Nanobody design against a MalT-like TPR region domain-containing protein from Merismopedia glauca

Target sequence: MNGQCYALLMLGFIHLWQDDYPRAISYFQDTLSQAKLYRYKHHMAISLAQLSYIYSGTDRIDLAQKLAKQALAVARKTDNAFFQLHH

Starting nanobody (numbered sequentially along the chain): EVQLQASGGGLVQAGGSLRLSCAASRSISDSLSSGWYRQAPGKQRELVASIFEAGLAVYPDSVKGRFAISRDNAENTVYLQMNSLKPEDTAVYYCNTEDDDLEEFWGQGTQVTVSS

Structure prediction before any mutation:
């Protein structure tokens, strides 16, 4: 449901701002799962980008690069100007 | 265009296991996601499992903990391991892949029948 997806995304950002990376990852993964289930392309692109950001600060740079590529691909196919303006 | 061939369906008793395979005609390593859907008679097609290129797997609650999706990029194949099967899992199972242009490609279905 769209409202649930927004709430999961917000919780991801809240924990990211608190440097609680494990919980931020979990919430962004839940966001991505809901976005996939209900085809919410905007939330899919944002959650992939945030997961990429978190992993870019770890030893998983290969995972971060894959997630960034996927976030860009989804963003290019949405009408969401938010991602297009930042690329 | 990618062609997908689903196989591995069959008849199994409740509580049993099956492993479905989806062979792709070319590399799917750069696909956004690959997945499995199912459709029972009189019902809408529903997502059963999806795996993103980066490895995140997605399941609805109805199968979480019982089904596992995996991908073998060297073999261009996506697998669905189905455990603890229930009669309500009876359906035609379809695999798909979604590319970076968000175009979906679908395989032909494979029948899974779970008897009580």
């Amino acid at each position: 449901m769209n409202g649930q997806c927004y709430a999961l995304l917000m919780l991801g950002f809240i924990h990211l701002w608190q440097d609680d990376y494990p919980r931020a990852i979990s919430y962004f993964q839940d966001t991505l799962s809901q976005a996939k289930l209900y085809r919410y392309k905007h939330h899919m692109a944002i959650s992939l980008a945030q997961l990429s950001y978190i992993y870019s600060g770890t030893d998983r740079i290969d995972l971060a690069q894959k997630l960034a590529k996927q976030a860009l691909a989804v963003a290019r196919k949405t009408d969401n100007a938010f991602f297009q303006l930042h690329h | 265009e990618v062609q997908l061939q689903a196989s591995g369906g069959g008849l199994v008793q409740a509580g049993g296991s099956l492993r479905l395979s989806c062979a792709a005609s070319r590399s799917i390593s750069d696909s956004l996601s690959s997945g499995w859907y199912r459709q029972a008679p009189g019902k809408q097609r529903e997502l059963v499992a999806s795996i993103f290129e980066a490895g995140l797997a997605v399941y609805p609650d109805s199968v979480k903990g019982r089904f596992a999706i995996s991908r073998d990029n060297a073999e261009n194949t996506v697998y669905l391991q189905m455990n603890s099967l229930k009669p309500e899992d009876t359906a035609v199972y379809y695999c798909n892949t979604e590319d970076d242009d968000l175009e979906e490609f679908w395989g032909q279905g494979t029948q899974v029948t779970v008897s009580s």

All structures and effects on binding reported here were computed, not measured in experiments.

Mutant 1. With D to N at position 30, S to Y at 50, V to L at 58 and L to A at 102, the modelled interface deteriorated. The pose shifted, and the smaller A102 traded packing on target K41 and K77 for contact with V74 and a backbone hydrogen bond to K77. Binder S33 also lost its hydrogen bond to target K36. The starting design remained the baseline.

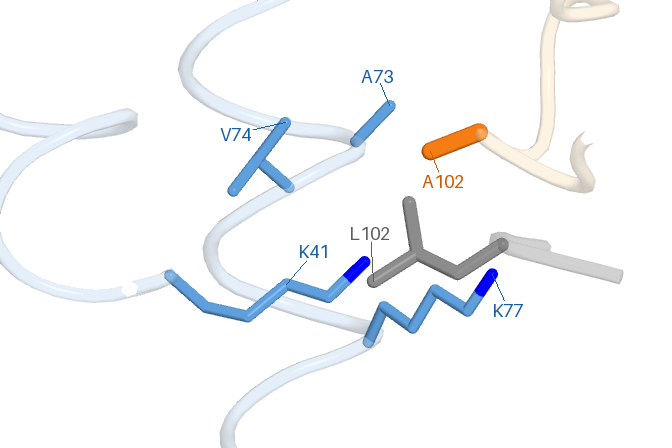
L to A at position 102 beside target K41, V74 and K77, with the old side chain gray, the new one orange and target residues blue. Each close-up shows one of several predicted models, with close polar atoms joined by dashes; the text counts only contacts that most of the models share.

Mutant 2. Changing S to P at position 31 and L to I at 102 was predicted to diminish binding. P31, like the serine, only grazed target Q70. In CDR3, I102 kept target K41 and gained a backbone hydrogen bond to R39, but no longer packed against K77.

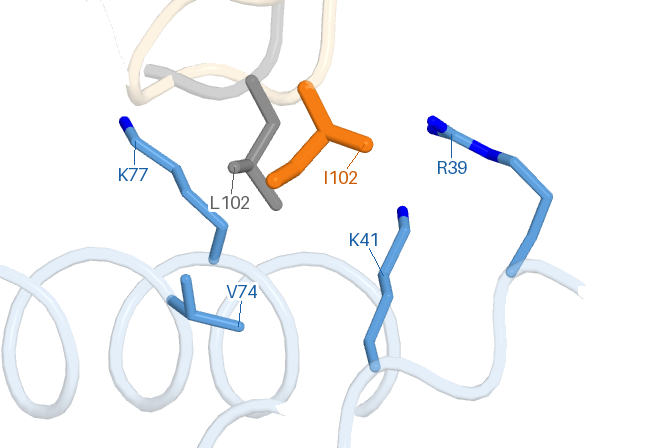
L to I at position 102, near target R39, K41 and K77.

Mutant 3. F to Y at position 52 and V to H at 58 made the modelled interface deteriorate sharply, leaving no reliable pose. These CDR2 positions had rested against target L32, K36 and S33, where added polar groups may have been hard to accommodate.

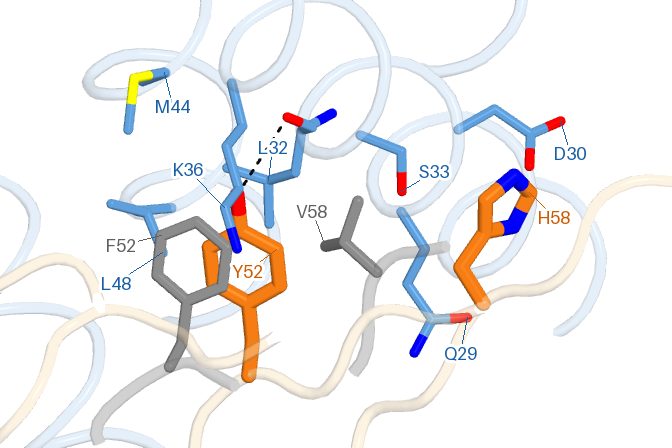
F to Y at position 52 and V to H at 58, near target L32, S33 and K36.

Mutant 4. Predicted binding diminished with D to N at position 30 and L to G at 32. Position 30 made no lasting contact either way. The CDR1 leucine had packed against target Q70 and V74, with a backbone hydrogen bond to Q70, whereas glycine hardly reached Q70, making it the likelier cause.

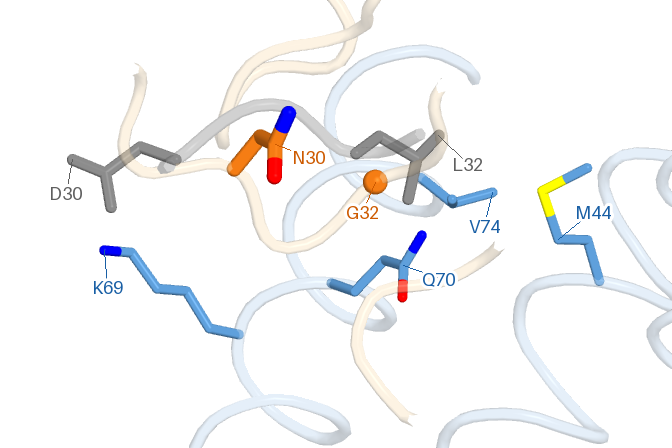
L to G at position 32 and D to N at 30, with target M44, Q70 and V74.

Mutant 5. S to A at position 29 and D to N at 100 left the modelled interface essentially unchanged. Position 29 stayed clear of the target, and position 100 only brushed target A73 and K77 in either form. Neither change was kept.

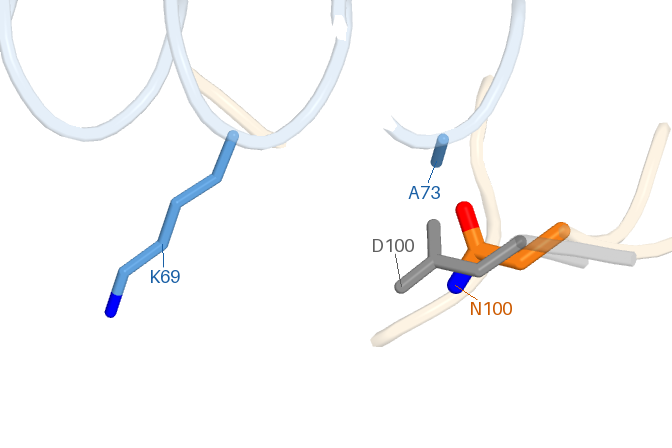
D to N at position 100, near target K69 and A73.

Mutant 6. A single change, E to Y at position 98, was predicted to diminish binding greatly. The CDR3 glutamate had formed a salt bridge with target K36, and without it no dependable pose emerged. Lost charge, added bulk or both could have been responsible.

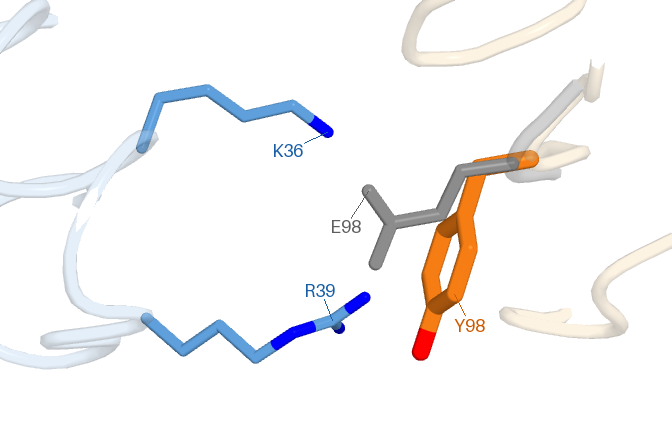
E to Y at position 98, overlaid on the baseline pose near target K36 and R39.

Mutant 7. The modelled interface deteriorated severely with S to Y at position 50, F to E at 52, L to S at 56 and D to W at 100. The binder could not be placed with confidence. F52 and L56 had both covered target L32, so their polar replacements plausibly removed hydrophobic packing, although no change was isolated.

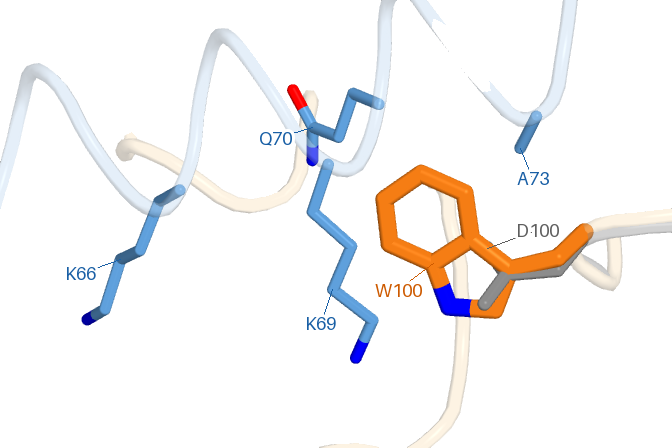
D to W at position 100, overlaid on the baseline pose near target K69, Q70 and A73.

Mutant 8. Combining S to N at position 33, S to A at 50, E to L at 53 and L to R at 56 greatly diminished predicted binding. No credible pose was found. Binder S33 and E53 had hydrogen-bonded to target K36 and Q70, respectively, and arginine probably suited the site beside target L32 poorly.

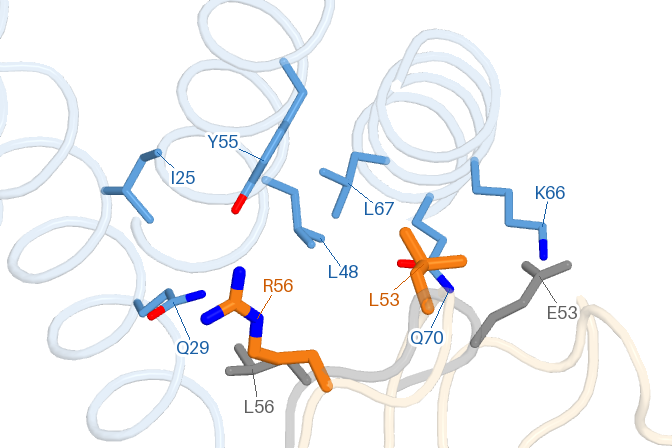
L to R at position 56 and E to L at 53, overlaid on the baseline pose near target Q29, L67 and Q70.

Mutant 9. With L to I at position 32, L to Y at 56, V to I at 58 and L to D at 102, the modelled interface improved. In a shifted pose, Y56 kept the leucine's packing on target Q29 and L32, added L51, Y55, L63 and L67, and hydrogen-bonded to Q29 and Y55. A ring with a hydroxyl seemed well matched to this hydrophobic patch with polar edges. Binder I32 reached target M44, I58 spanned target Q29, L32 and S33, and D102 formed a salt bridge with target K41, although E98 lost its bridge to K36. All four changes entered the baseline, their individual contributions unresolved.

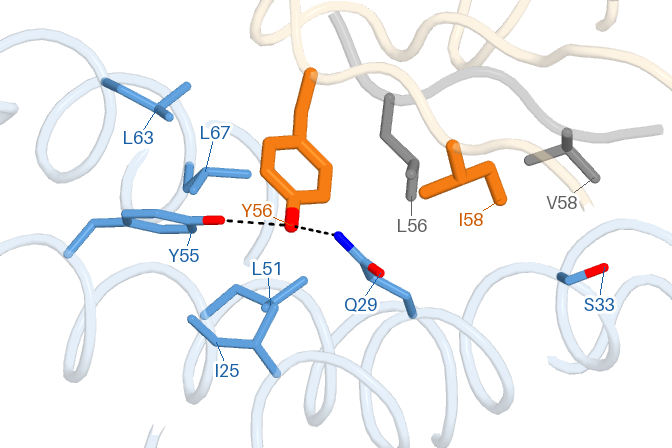
L to Y at position 56 and V to I at 58, among target Q29, S33, L51, Y55, L63 and L67.

Mutant 10. I to F at position 32 was predicted to boost binding. Phenylalanine preserved the packing on target M44 and the backbone hydrogen bond to Q70 while adding packing against Q70 and V74, suggesting that the larger ring filled this site better. It joined the baseline, even though binder D61 now lay near the like-charged target D30.

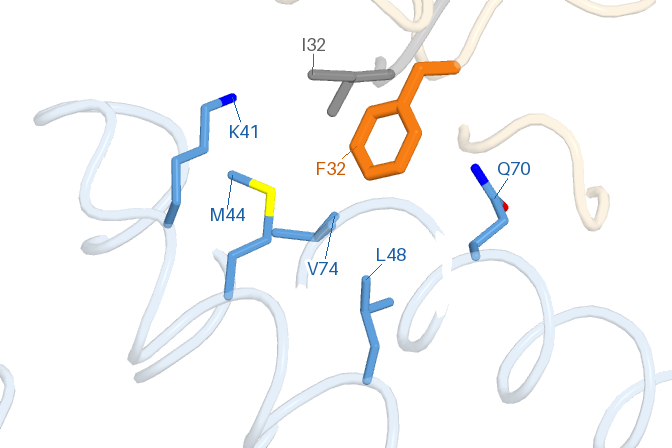
I to F at position 32, beside target M44, Q70 and V74.

Mutant 11. Predicted binding diminished steeply with F to L at position 32, Y to D at 56, I to W at 58 and E to D at 104. No reliable pose remained. Aspartate likely fitted badly among the target leucines that Y56 had covered, while tryptophan may have crowded target S33 and the shorter D104 may have strained the salt bridge to target R39.

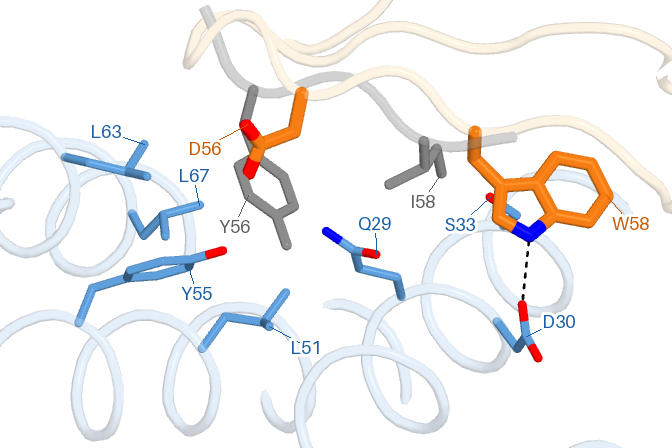
Y to D at position 56 and I to W at 58, near target Q29, S33, L51, Y55 and L67.

Mutant 12. S to G at position 50 and D to N at 100 improved the modelled interface, and both entered the baseline. The contacts did not explain the gain. Position 50 skimmed target K36 before and after, position 100 lost a backbone hydrogen bond to target K77, and a salt bridge between binder E98 and target K36, which came and went across models, was lost.

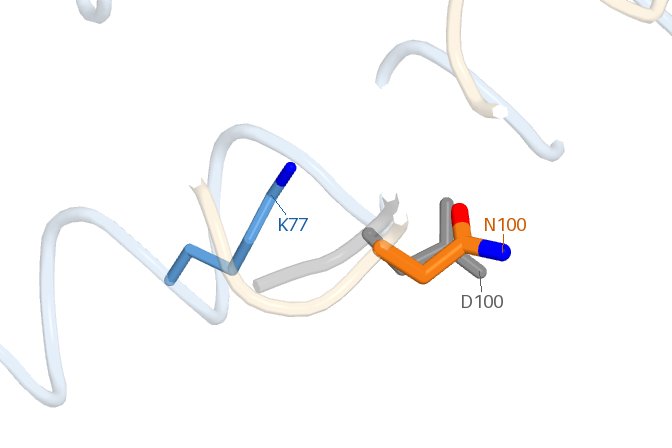
D to N at position 100, beside target K77.

Mutant 13. The modelled interface deteriorated with S to L at position 34, G to S at 50, Y to L at 56 and D to L at 102. L56 lost both of the tyrosine's hydrogen bonds and packed only against target L67. L102 gained packing on target K41, V74 and K77 but gave up salt bridges to R39 and K41. These losses probably mattered more than L34, which made no lasting contact, or S50, which settled against target K36.

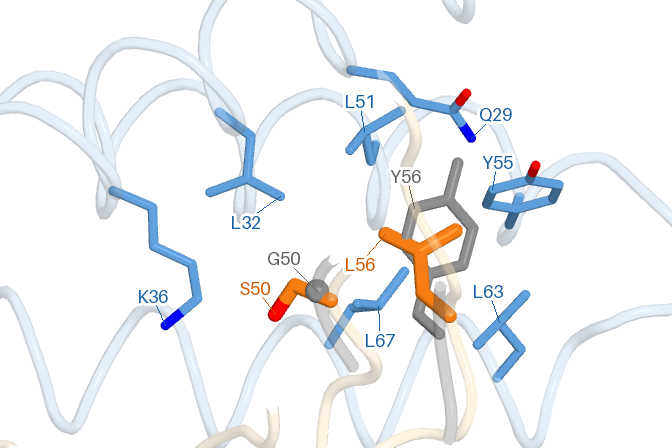
Y to L at position 56 and G to S at 50, near target Q29, K36, Y55 and L67.

Mutant 14. F to L at position 32, on its own, was predicted to diminish binding. Leucine retained target M44 and Q70 and picked up K41, but lost V74. As with isoleucine, the smaller side chain apparently covered this site less well.

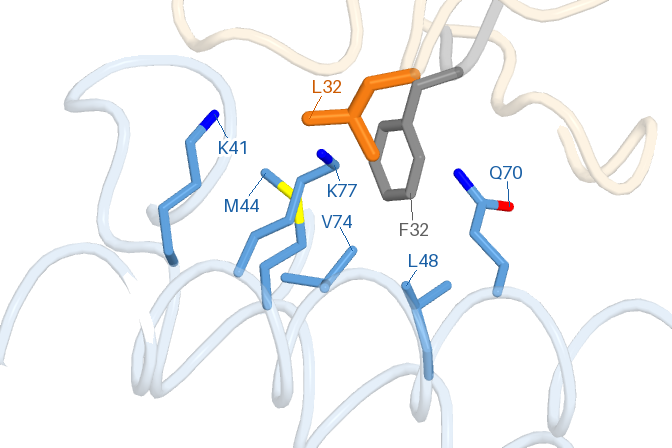
F to L at position 32, among target K41, M44, Q70 and V74.

Mutant 15. G to W at position 35 and Y to A at 56 caused a large deterioration of the modelled interface, with no trustworthy pose. Alanine could supply neither the tyrosine's broad packing nor its side-chain hydrogen bonds. Tryptophan may also have been too bulky where glycine had lain just beside target K36.

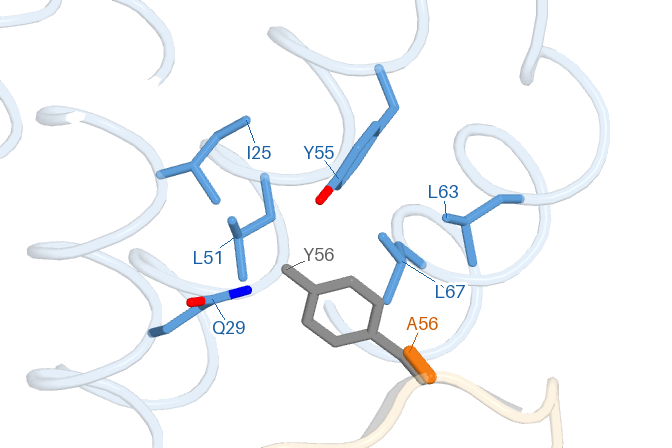
Y to A at position 56, overlaid on the baseline pose near target Q29, L51, Y55, L63 and L67.

Mutant 16. N to Q at position 100 had no clear effect on predicted binding. Q100 made a backbone hydrogen bond to target K77, which asparagine had only grazed, but the change was not retained.

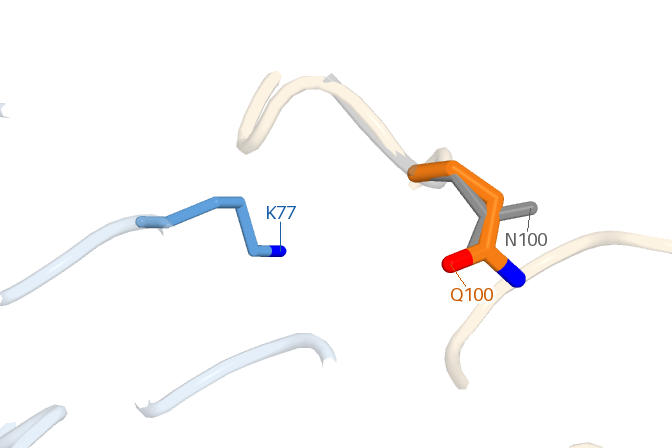
N to Q at position 100, beside target K77.

The best design was mutant 12, predicted to bind far better than the start, with a confidently modelled interface. It carried F32, G50, Y56, I58, N100 and D102.

Final sequence: EVQLQASGGGLVQAGGSLRLSCAASRSISDSFSSGWYRQAPGKQRELVAGIFEAGYAIYPDSVKGRFAISRDNAENTVYLQMNSLKPEDTAVYYCNTEDNDDEEFWGQGTQVTVSS

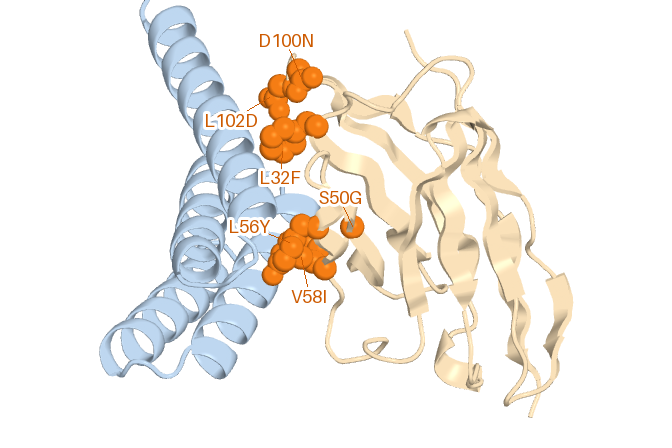
The final complex, with the target pale blue, the binder pale orange and side chains differing from the start as orange spheres.

The predictions favored two aromatic anchors on the binder. F32 covered target M44, Q70 and V74, and outperformed isoleucine and leucine in single changes. Y56 covered target L51, Y55, L63 and L67 and hydrogen-bonded to Q29 and Y55, though it was never tested alone. Hydrophobic F52 and I58 packed against target L32, while binder S33 hydrogen-bonded to target K36, and the backbone at positions 32, 53 and 54 did so to Q70. In CDR3, the favored design set acidic E98, D102 and E104 against basic target R39 and K41. Position 100 appeared tolerant of aspartate, asparagine and glutamine.

The predictions argued against shrinking position 32 or replacing E98 with tyrosine. Less certainly, because the changes came in groups, they disfavored small or charged residues at 56, more polar residues at 52, and bulky rings at 35, 50 and 58.